Antibody Fv design against a Nocardia nuclear transport factor 2 family protein

The binder covers a surface built mainly from two loops of its target, a nuclear transport factor 2 family protein from Nocardia. One loop presents a proline and a tyrosine, the other an aspartate and a glycine, and the neighboring strands and helices add several positively charged side chains. All structures and outcomes here are computed rather than measured, so every effect on binding is a prediction.

Target sequence: MDQTVTAILGAIEADDWTTFAKLVHPYVHWSESGHITRGRTRVMAMLAGRPHNGDSTPPARAYELRDGQVYRWTS

Starting heavy and light variable domains: VH: EVQLVQSGAEVKKPGASVKVSCKASGYDFTVYTIHWVRQAPGQGLEWIGGILPLNGYTIYRRKFQGRVTMTADTSTSTVYMELSSLRSEDTAVYYCARRELSPFDYWGQGTLVTVSS VL: DVQVTQSPSSLSASVGDRVTITCRSSQSLDFGDGIHLLSWYLHKPGKAPQLLIYEASTRASGVPDRFSGSGSGTDFTLTISSLQPEDFATYYCMQNYDDIRTFGQGTKVEIK

Backbone model:
């Protein structure tokens, strides 16, 4: 699995939103099965609201970077 | 208080290289990208590129690719921009700027680089 | 690359005048939810550029109320409602929708 994807999933699993914010662009387009959440703050709120019983956040199939941060996440 | 403080003016000959520093303070240096923008005499602002200090990721405008290198030293909270194979048209004031959300919210004071024979 | 073009290139105005500067992008800057990734800067000789407006219409901290931004999609406007002596400067728009940033050519505002 790609290192960027692994680092982001690890941050989510650990509730490490400081690390997440370093890896993810403020204006991220976060798409899961066609449902798009826009903006890092909204994405963190969505992800933090999920239960951590294993399998809630799928790895991205594709992502794009802007300035080295994930700007588009597609899973 | 966020500050970006740049190194002093430089005079170079054509074909040389210049390395300009930008020291950041007052914020988490590793989170915000630092970008370089220049203004040649009588010209507008021109974006050169940017760096994410967290991991050293860089992006450069195509016309500078191969001549510019940006690096970051997290121990000193300093970004460097090195421009090689200097030409007279590289004479400009060079600014570093911090990207917060999307705009450049804080700027360094500028560094005049003069390229003359 | 996304290109932005400003109009006019220069203008002369008196203190108290309403000044309007436009910026047109070669493609939409719409991020979503009404957010457009265009910013405006003021630049005076010998000084660093100063952020005025970001997200097309949001005033940066400390920027006087006489500065406002508007527009959507490809067409954007900076308005100075009542020009002050300290407003003589060159104004630049910048798109940051693309990872390659581009500035407009600038609009020089001069006193009559």
């Amino acid at each position: 699995m790609d290192q960027t994807v692994t680092a982001i999933l690890g941050a989510i699993e650990a509730d490490d939103w400081t690390t997440f914010a370093k890896l993810v662009h403020p204006y991220v387009h976060w798409s899961e099965s066609g449902h798009i959440t826009r903006g890092r703050t909204r994405v963190m709120a969505m992800l933090a609201g999920r239960p951590h019983n294993g399998d809630s956040t799928p790895p991205a199939r594709a992502y794009e970077l802007r300035d080295g941060q994930v700007y588009r996440w597609t899973s | 208080e966020v500050q970006l403080v740049q190194s002093g003016a430089e005079v170079k000959k054509p074909g040389a290289s210049v390395k300009v520093s930008c020291k950041a303070s007052g914020y988490d240096f590793t989170v915000y990208t630092i970008h370089w923008v220049r203004q040649a005499p009588g010209q507008g602002l021109e974006w050169i590129g940017g760096i994410l200090p967290l991991n050293g990721y860089t992006i450069y405008r195509r016309k500078f690719q191969g001549r510019v290198t940006m690096t970051a030293d997290t121990s000193t909270s300093t970004v460097y921009m090195e421009l090689s194979s200097l030409r007279s048209e590289d004479t400009a004031v060079y600014y570093c700027a911090r990207r917060e959300l999307s705009p450049f919210d804080y700027w360094g004071q500028g560094t005049l680089v003069t390229v003359s024979s | 690359d996304v290109q932005v073009t400003q109009s006019p290139s220069s203008l002369s105005a008196s203190v108290g005048d309403r000044v309007t500067i436009t910026c047109r992008s070669s493609q939409s800057l719409d991020f979503g939810d009404g957010i457009h990734l265009l910013s405006w800067y003021l630049h005076k000789p010998g000084k660093a550029p100063q952020l005025l407006i970001y997200e097309a219409s949001t005033r940066a901290s400390g920027v006087p109320d006489r500065f406002s931004g508007s527009g959507s999609g490809t067409d954007f406007t900076l308005t100075i409602s009542s020009l002050q002596p300290e407003d003589f400067a060159t104004y630049y728009c910048m798109q940051n929708y693309d990872d390659i940033r581009t500035f407009g050519q600038g609009t020089k505002v001069e006193i009559k």

Numbering runs sequentially along each chain and follows no antibody scheme. At the start, target Asp67 forms salt bridges with heavy Arg99 and light Arg101. Target Tyr27 lies among heavy Leu101 and Ser102 and light Phe31, Leu37 and Glu55, while heavy CDR-H1 and CDR-H2 reach target Lys22. Each trial edits the template, meaning the best design so far, and is compared with it.

Trial 1. Think of heavy L52F as a predicted upgrade to binding. The leucine in CDR-H2 rests against target Gly68, and phenylalanine keeps that contact while extending to target Gln69. Glycine leaves its backbone exposed, so a broad, flat ring plausibly covers this spot better than a branched chain does. The edit enters the template.

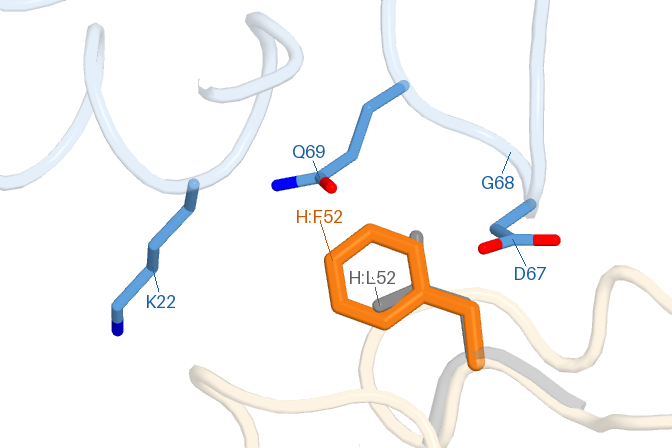
Heavy L52F beside target Lys22, Asp67, Gly68 and Gln69, with the old side chain gray, the new one orange and target residues blue. Here and below, any dashes link polar atoms that lie close in one sampled model; only those that persist from model to model count as bonds in the text.

Trial 2. With light R101K, binding to the target drops, per model. The CDR-L3 arginine forms a salt bridge with target Asp67, whereas the lysine cannot be placed reliably. Both are positive, which suggests that arginine's reach or its flat, hydrogen-bonding guanidinium group matters beyond charge alone. The template keeps arginine.

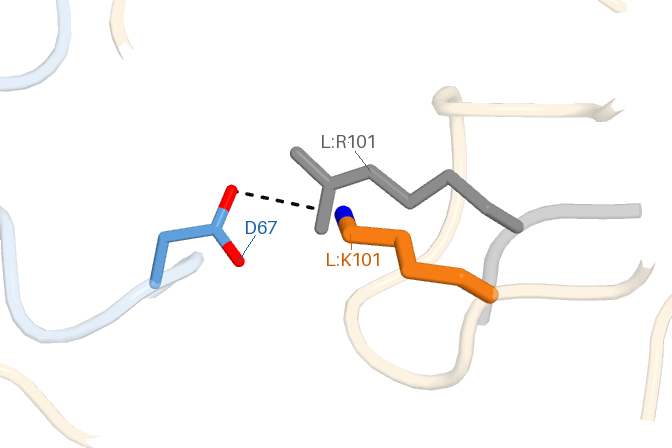
Light R101K beside target Asp67.

Trial 3. The predicted grip of the light F31H variant neither tightens nor loosens appreciably. In CDR-L1, phenylalanine lies against target Tyr27, His29 and Arg38, with a backbone hydrogen bond to Arg38. Histidine gives up Arg38, packs with target Tyr27, His29 and Tyr71, and hydrogen-bonds to Tyr71 and the Tyr27 backbone. The gains and losses appear to cancel, and phenylalanine stays.

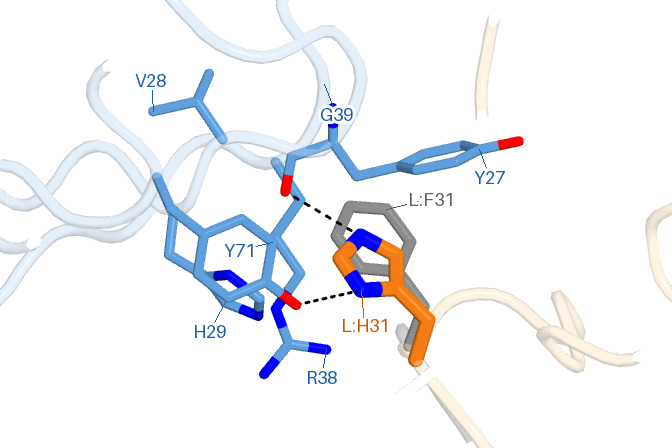
Light F31H among target Tyr27, His29, Arg38 and Tyr71.

Trial 4. Think of heavy L54V as a neutral edit for predicted binding. The CDR-H2 leucine touches target Lys22. The shorter valine makes no lasting contact with the target, but heavy Phe52 now meets that lysine, which may make up the difference. The template is unchanged.

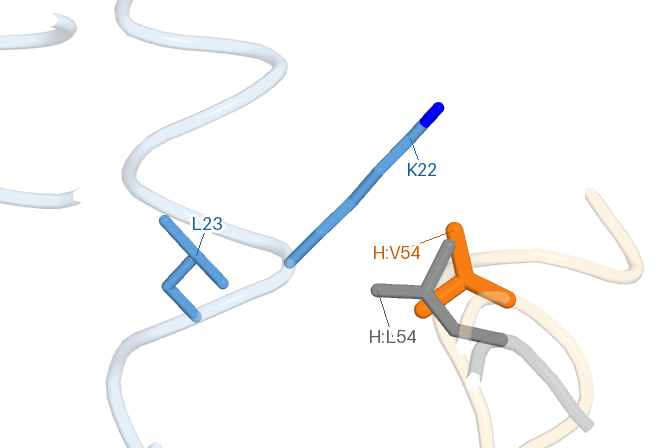
Heavy L54V near target Lys22 and Leu23.

Trial 5. With heavy Y57L, modeled binding drops sharply. This CDR-H2 tyrosine spreads over target Leu65, Asp67 and Gly68, and the leucine has no dependable position. A smaller, nonaromatic side chain probably cannot span the same stretch of strand and loop. The tyrosine is retained.

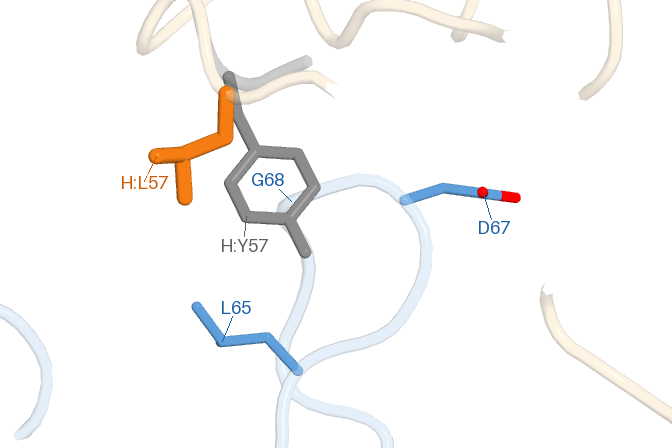
Heavy Y57L beside target Leu65, Asp67 and Gly68.

Trial 6. The computed grip of the light L37A variant loosens. Leucine in CDR-L1 forms part of the wall around target Tyr27, and where the alanine sits is uncertain. Trimming the side chain to a methyl group would likely leave the target's ring less well covered. The edit is set aside.

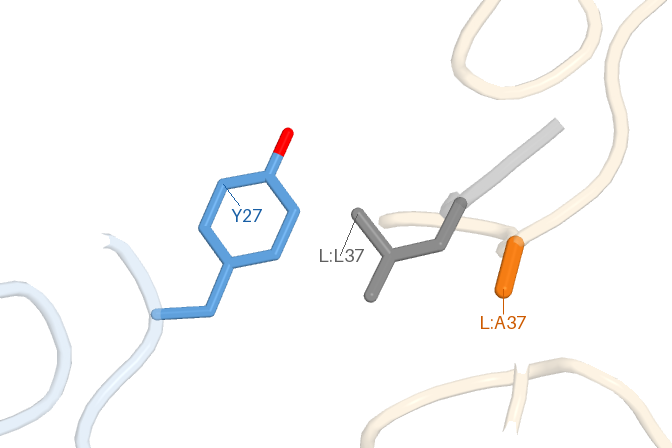
Light L37A beside target Tyr27.

Trial 7. Think of heavy T33R + light F31L as a large downgrade to predicted binding. In the template, heavy Thr33 of CDR-H1 touches target Asp67, and light Phe31 meets target Tyr27, His29 and Arg38. Neither replacement is positioned with confidence. Arginine might crowd an aspartate that already has partners, and leucine might fit less well than a ring, but the trial cannot separate these effects. Neither edit is kept.

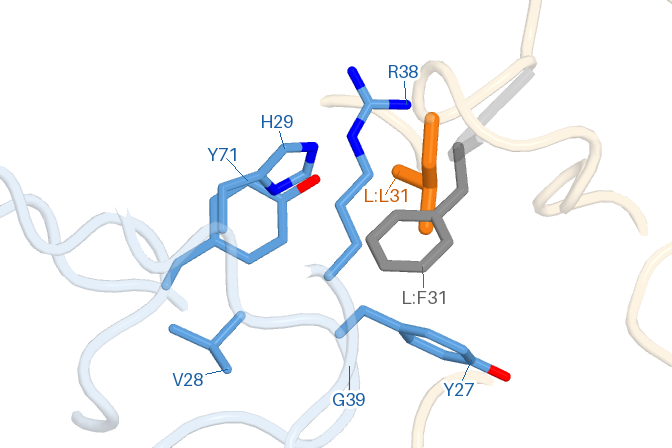
Light F31L, with the variant overlaid on the template's pose, near target Tyr27, His29 and Arg38.

Trial 8. With heavy R99E, binding falls steeply, per model. The CDR-H3 arginine pairs with target Asp67 and hydrogen-bonds to target Gln69. The glutamate's placement is unresolved, but a reversed charge would be expected to repel the aspartate that arginine attracts. Arginine remains in the template.

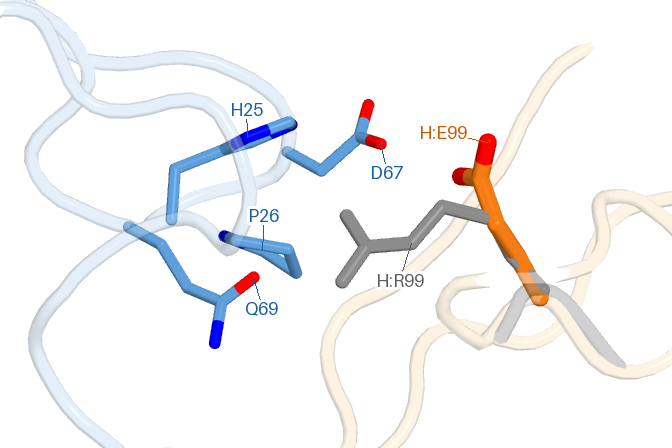
Heavy R99E, with the variant overlaid on the template's pose, near target His25, Pro26, Asp67 and Gln69.

Trial 9. The grip of the light E55M variant is predicted to loosen. Glutamate in CDR-L2 both packs against target Tyr27 and hydrogen-bonds to it, while methionine preserves only the packing. The likely lesson is that this tyrosine needs a partner for its hydroxyl as well as cover for its ring. The template keeps glutamate.

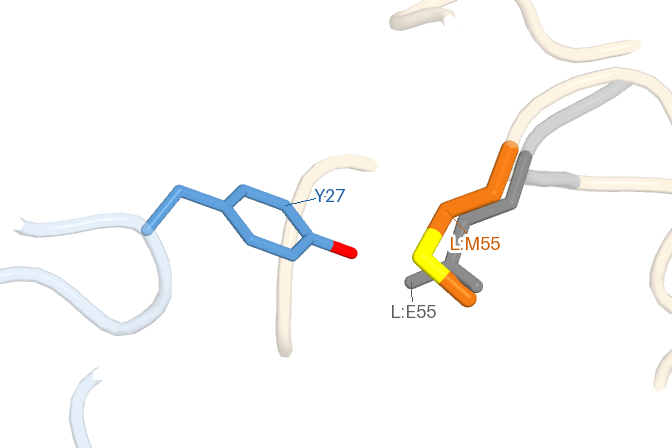
Light E55M beside target Tyr27.

Trial 10. Think of heavy F52L + heavy Y57W as a major downgrade to modeled binding. The template's two CDR-H2 rings together cover target Leu65, Asp67, Gly68 and Gln69, and neither new side chain has a trustworthy placement. Restoring leucine undoes the edit from trial 1, and tryptophan may be too bulky for the tyrosine's place, although its effect is not isolated. Both edits are dropped.

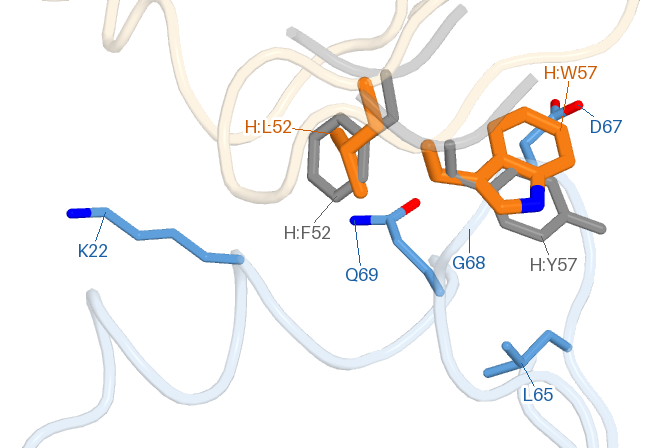
Heavy F52L + heavy Y57W beside target Lys22, Leu65, Asp67, Gly68 and Gln69.

Trial 11. With heavy L54I, predicted binding drops. Leucine leans on target Lys22, while the isoleucine cannot be located with any certainty. Branching close to the backbone is not a sufficient reason, because valine shares that feature and is tolerated here. The contacts leave the difference unexplained, and leucine stays.

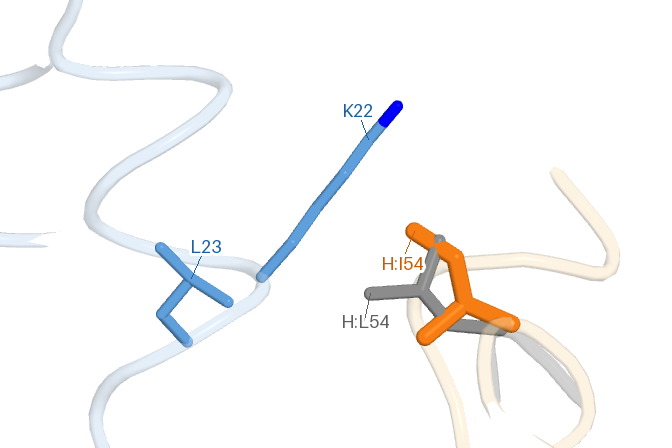
Heavy L54I near target Lys22 and Leu23.

Trial 12. The modeled grip of the heavy R99K + heavy S102G variant loosens greatly. Within CDR-H3, the arginine engages target Asp67 and Gln69 and the serine touches target Tyr27. No reliable contacts can be read for their replacements. Lysine may fail to reproduce arginine's hydrogen bonding, and glycine may make the loop more flexible, but the share of each is unknown. The template stands.

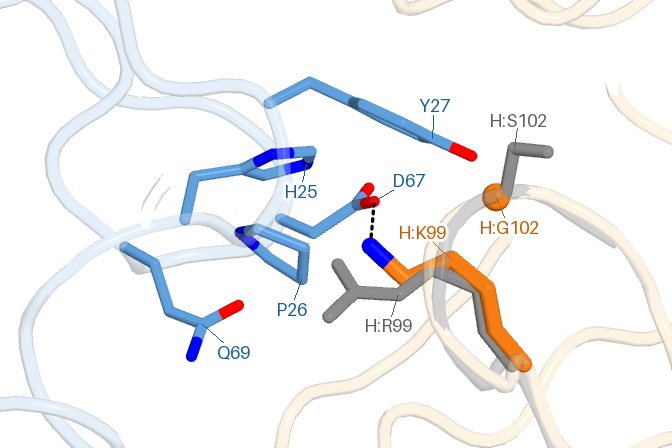
Heavy R99K + heavy S102G near target His25, Pro26, Tyr27, Asp67 and Gln69.

Trial 13. Think of light F31Y as an upgrade to computed binding. Tyrosine preserves phenylalanine's packing against target Tyr27, His29 and Arg38. The backbone hydrogen bond to Arg38 gives way to hydrogen bonds with the backbone of target Tyr27, Val28 and Gly39. The added hydroxyl seems to supply polar contacts without sacrificing the Arg38 packing that histidine loses. This edit is carried forward.

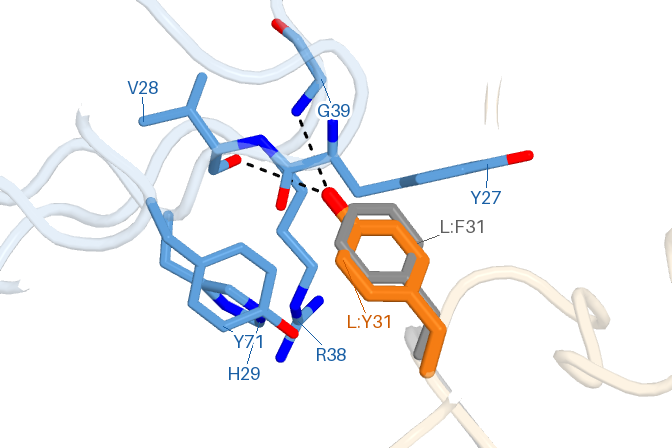
Light F31Y among target Tyr27, Val28, His29, Arg38 and Gly39.

Trial 14. With heavy T30W, binding declines, per model. The CDR-H1 threonine hydrogen-bonds to target Lys22. Tryptophan finds no consistent contact with the target, and the salt bridge from heavy Asp28 to the same lysine also disappears. The bulky ring apparently disturbs a polar arrangement that extends beyond the edited residue. Threonine is retained.

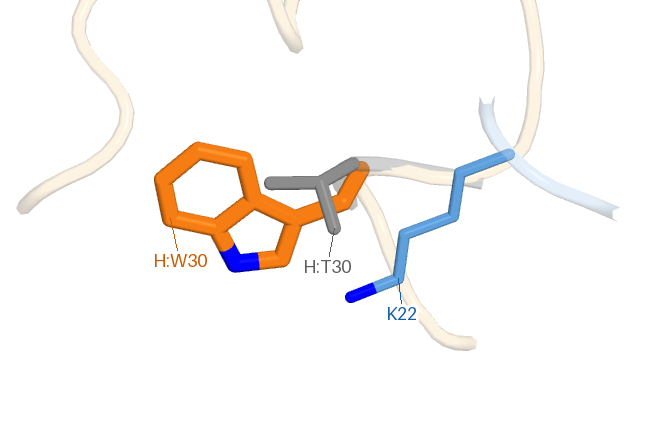
Heavy T30W near target Lys22.

Trial 15. The predicted grip of the heavy Y57R variant loosens. Arginine still lies along target Leu65 and Gly68, but it loses the tyrosine's contact with target Asp67 and forms no salt bridge in return. A nearby opposite charge does not guarantee an ion pair, and the tyrosine ring seems to fit this surface better. The edit is not adopted.

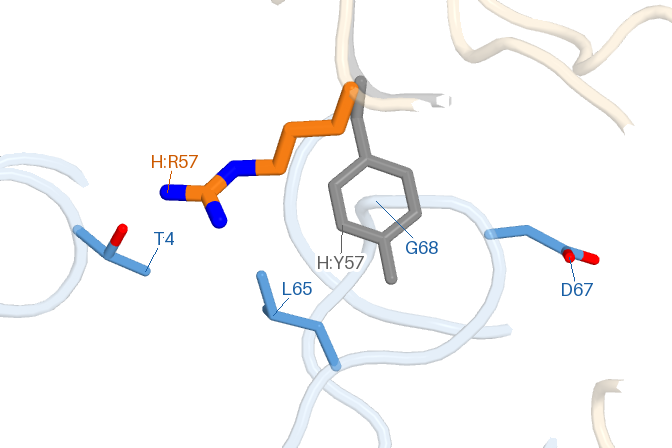
Heavy Y57R near target Thr4, Leu65, Asp67 and Gly68.

Trial 16. Think of heavy V31A + heavy E100D as a large upgrade to predicted binding. In CDR-H1, alanine touches target Lys22 just as valine does. In CDR-H3, glutamate only grazes target Pro26, and aspartate has no persistent target contact. Both edits shorten a side chain and might ease crowding, but the contacts do not explain the gain, and neither edit can be credited alone. Both enter the template.

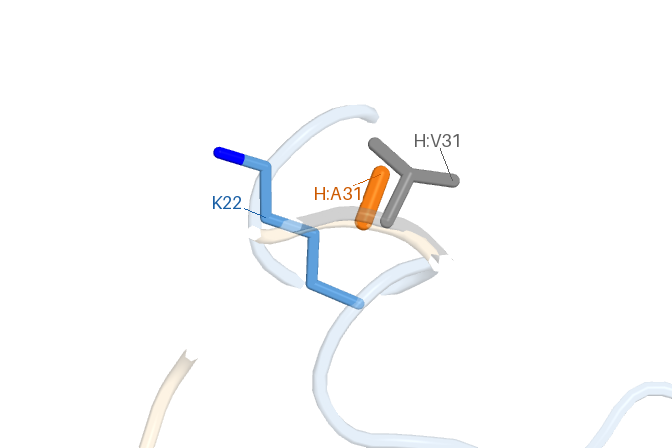
Heavy V31A beside target Lys22.

The best design overall carries heavy V31A + heavy L52F + heavy E100D + light F31Y. It is predicted to bind far better than the start, and its interface is modeled with confidence.

Final sequence: VH: EVQLVQSGAEVKKPGASVKVSCKASGYDFTAYTIHWVRQAPGQGLEWIGGIFPLNGYTIYRRKFQGRVTMTADTSTSTVYMELSSLRSEDTAVYYCARRDLSPFDYWGQGTLVTVSS VL: DVQVTQSPSSLSASVGDRVTITCRSSQSLDYGDGIHLLSWYLHKPGKAPQLLIYEASTRASGVPDRFSGSGSGTDFTLTISSLQPEDFATYYCMQNYDDIRTFGQGTKVEIK

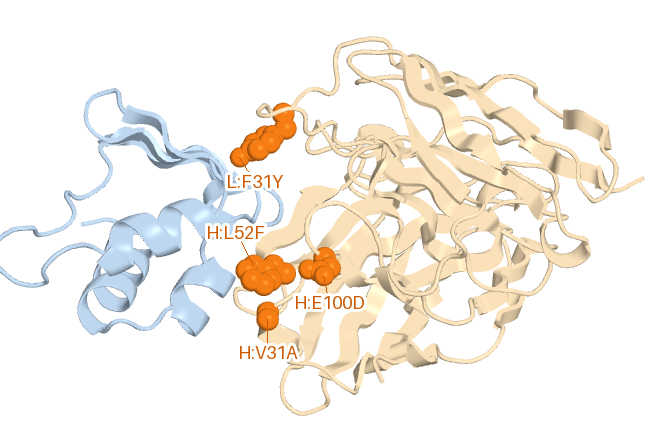
The whole final complex, with the target pale blue, the binder pale orange and side chains that differ from the start as orange spheres.

The predictions favor a binder that holds both target loops. At target Asp67, they favor arginine at heavy 99 and light 101. Across the adjoining surface from target Leu65 to Gln69, they favor flat rings, with phenylalanine at heavy 52 and tyrosine at heavy 57. Around target Tyr27, they favor a hydrophobic leucine at light 37, a hydrogen-bonding glutamate at light 55, and a tyrosine at light 31 that both packs and reaches the target backbone. Target Lys22 appears well served by polar partners at heavy Asp28 and Thr30, with leucine or valine at heavy 54. The shorter heavy Ala31 and Asp100 are favored as a pair.

The predictions argue against reversing the charge at heavy 99, treating lysine as a stand-in for arginine beside target Asp67, or replacing heavy Tyr57 with leucine or arginine. They also disfavor tryptophan at heavy 30, isoleucine at heavy 54, and edits that strip cover or hydrogen bonding from target Tyr27.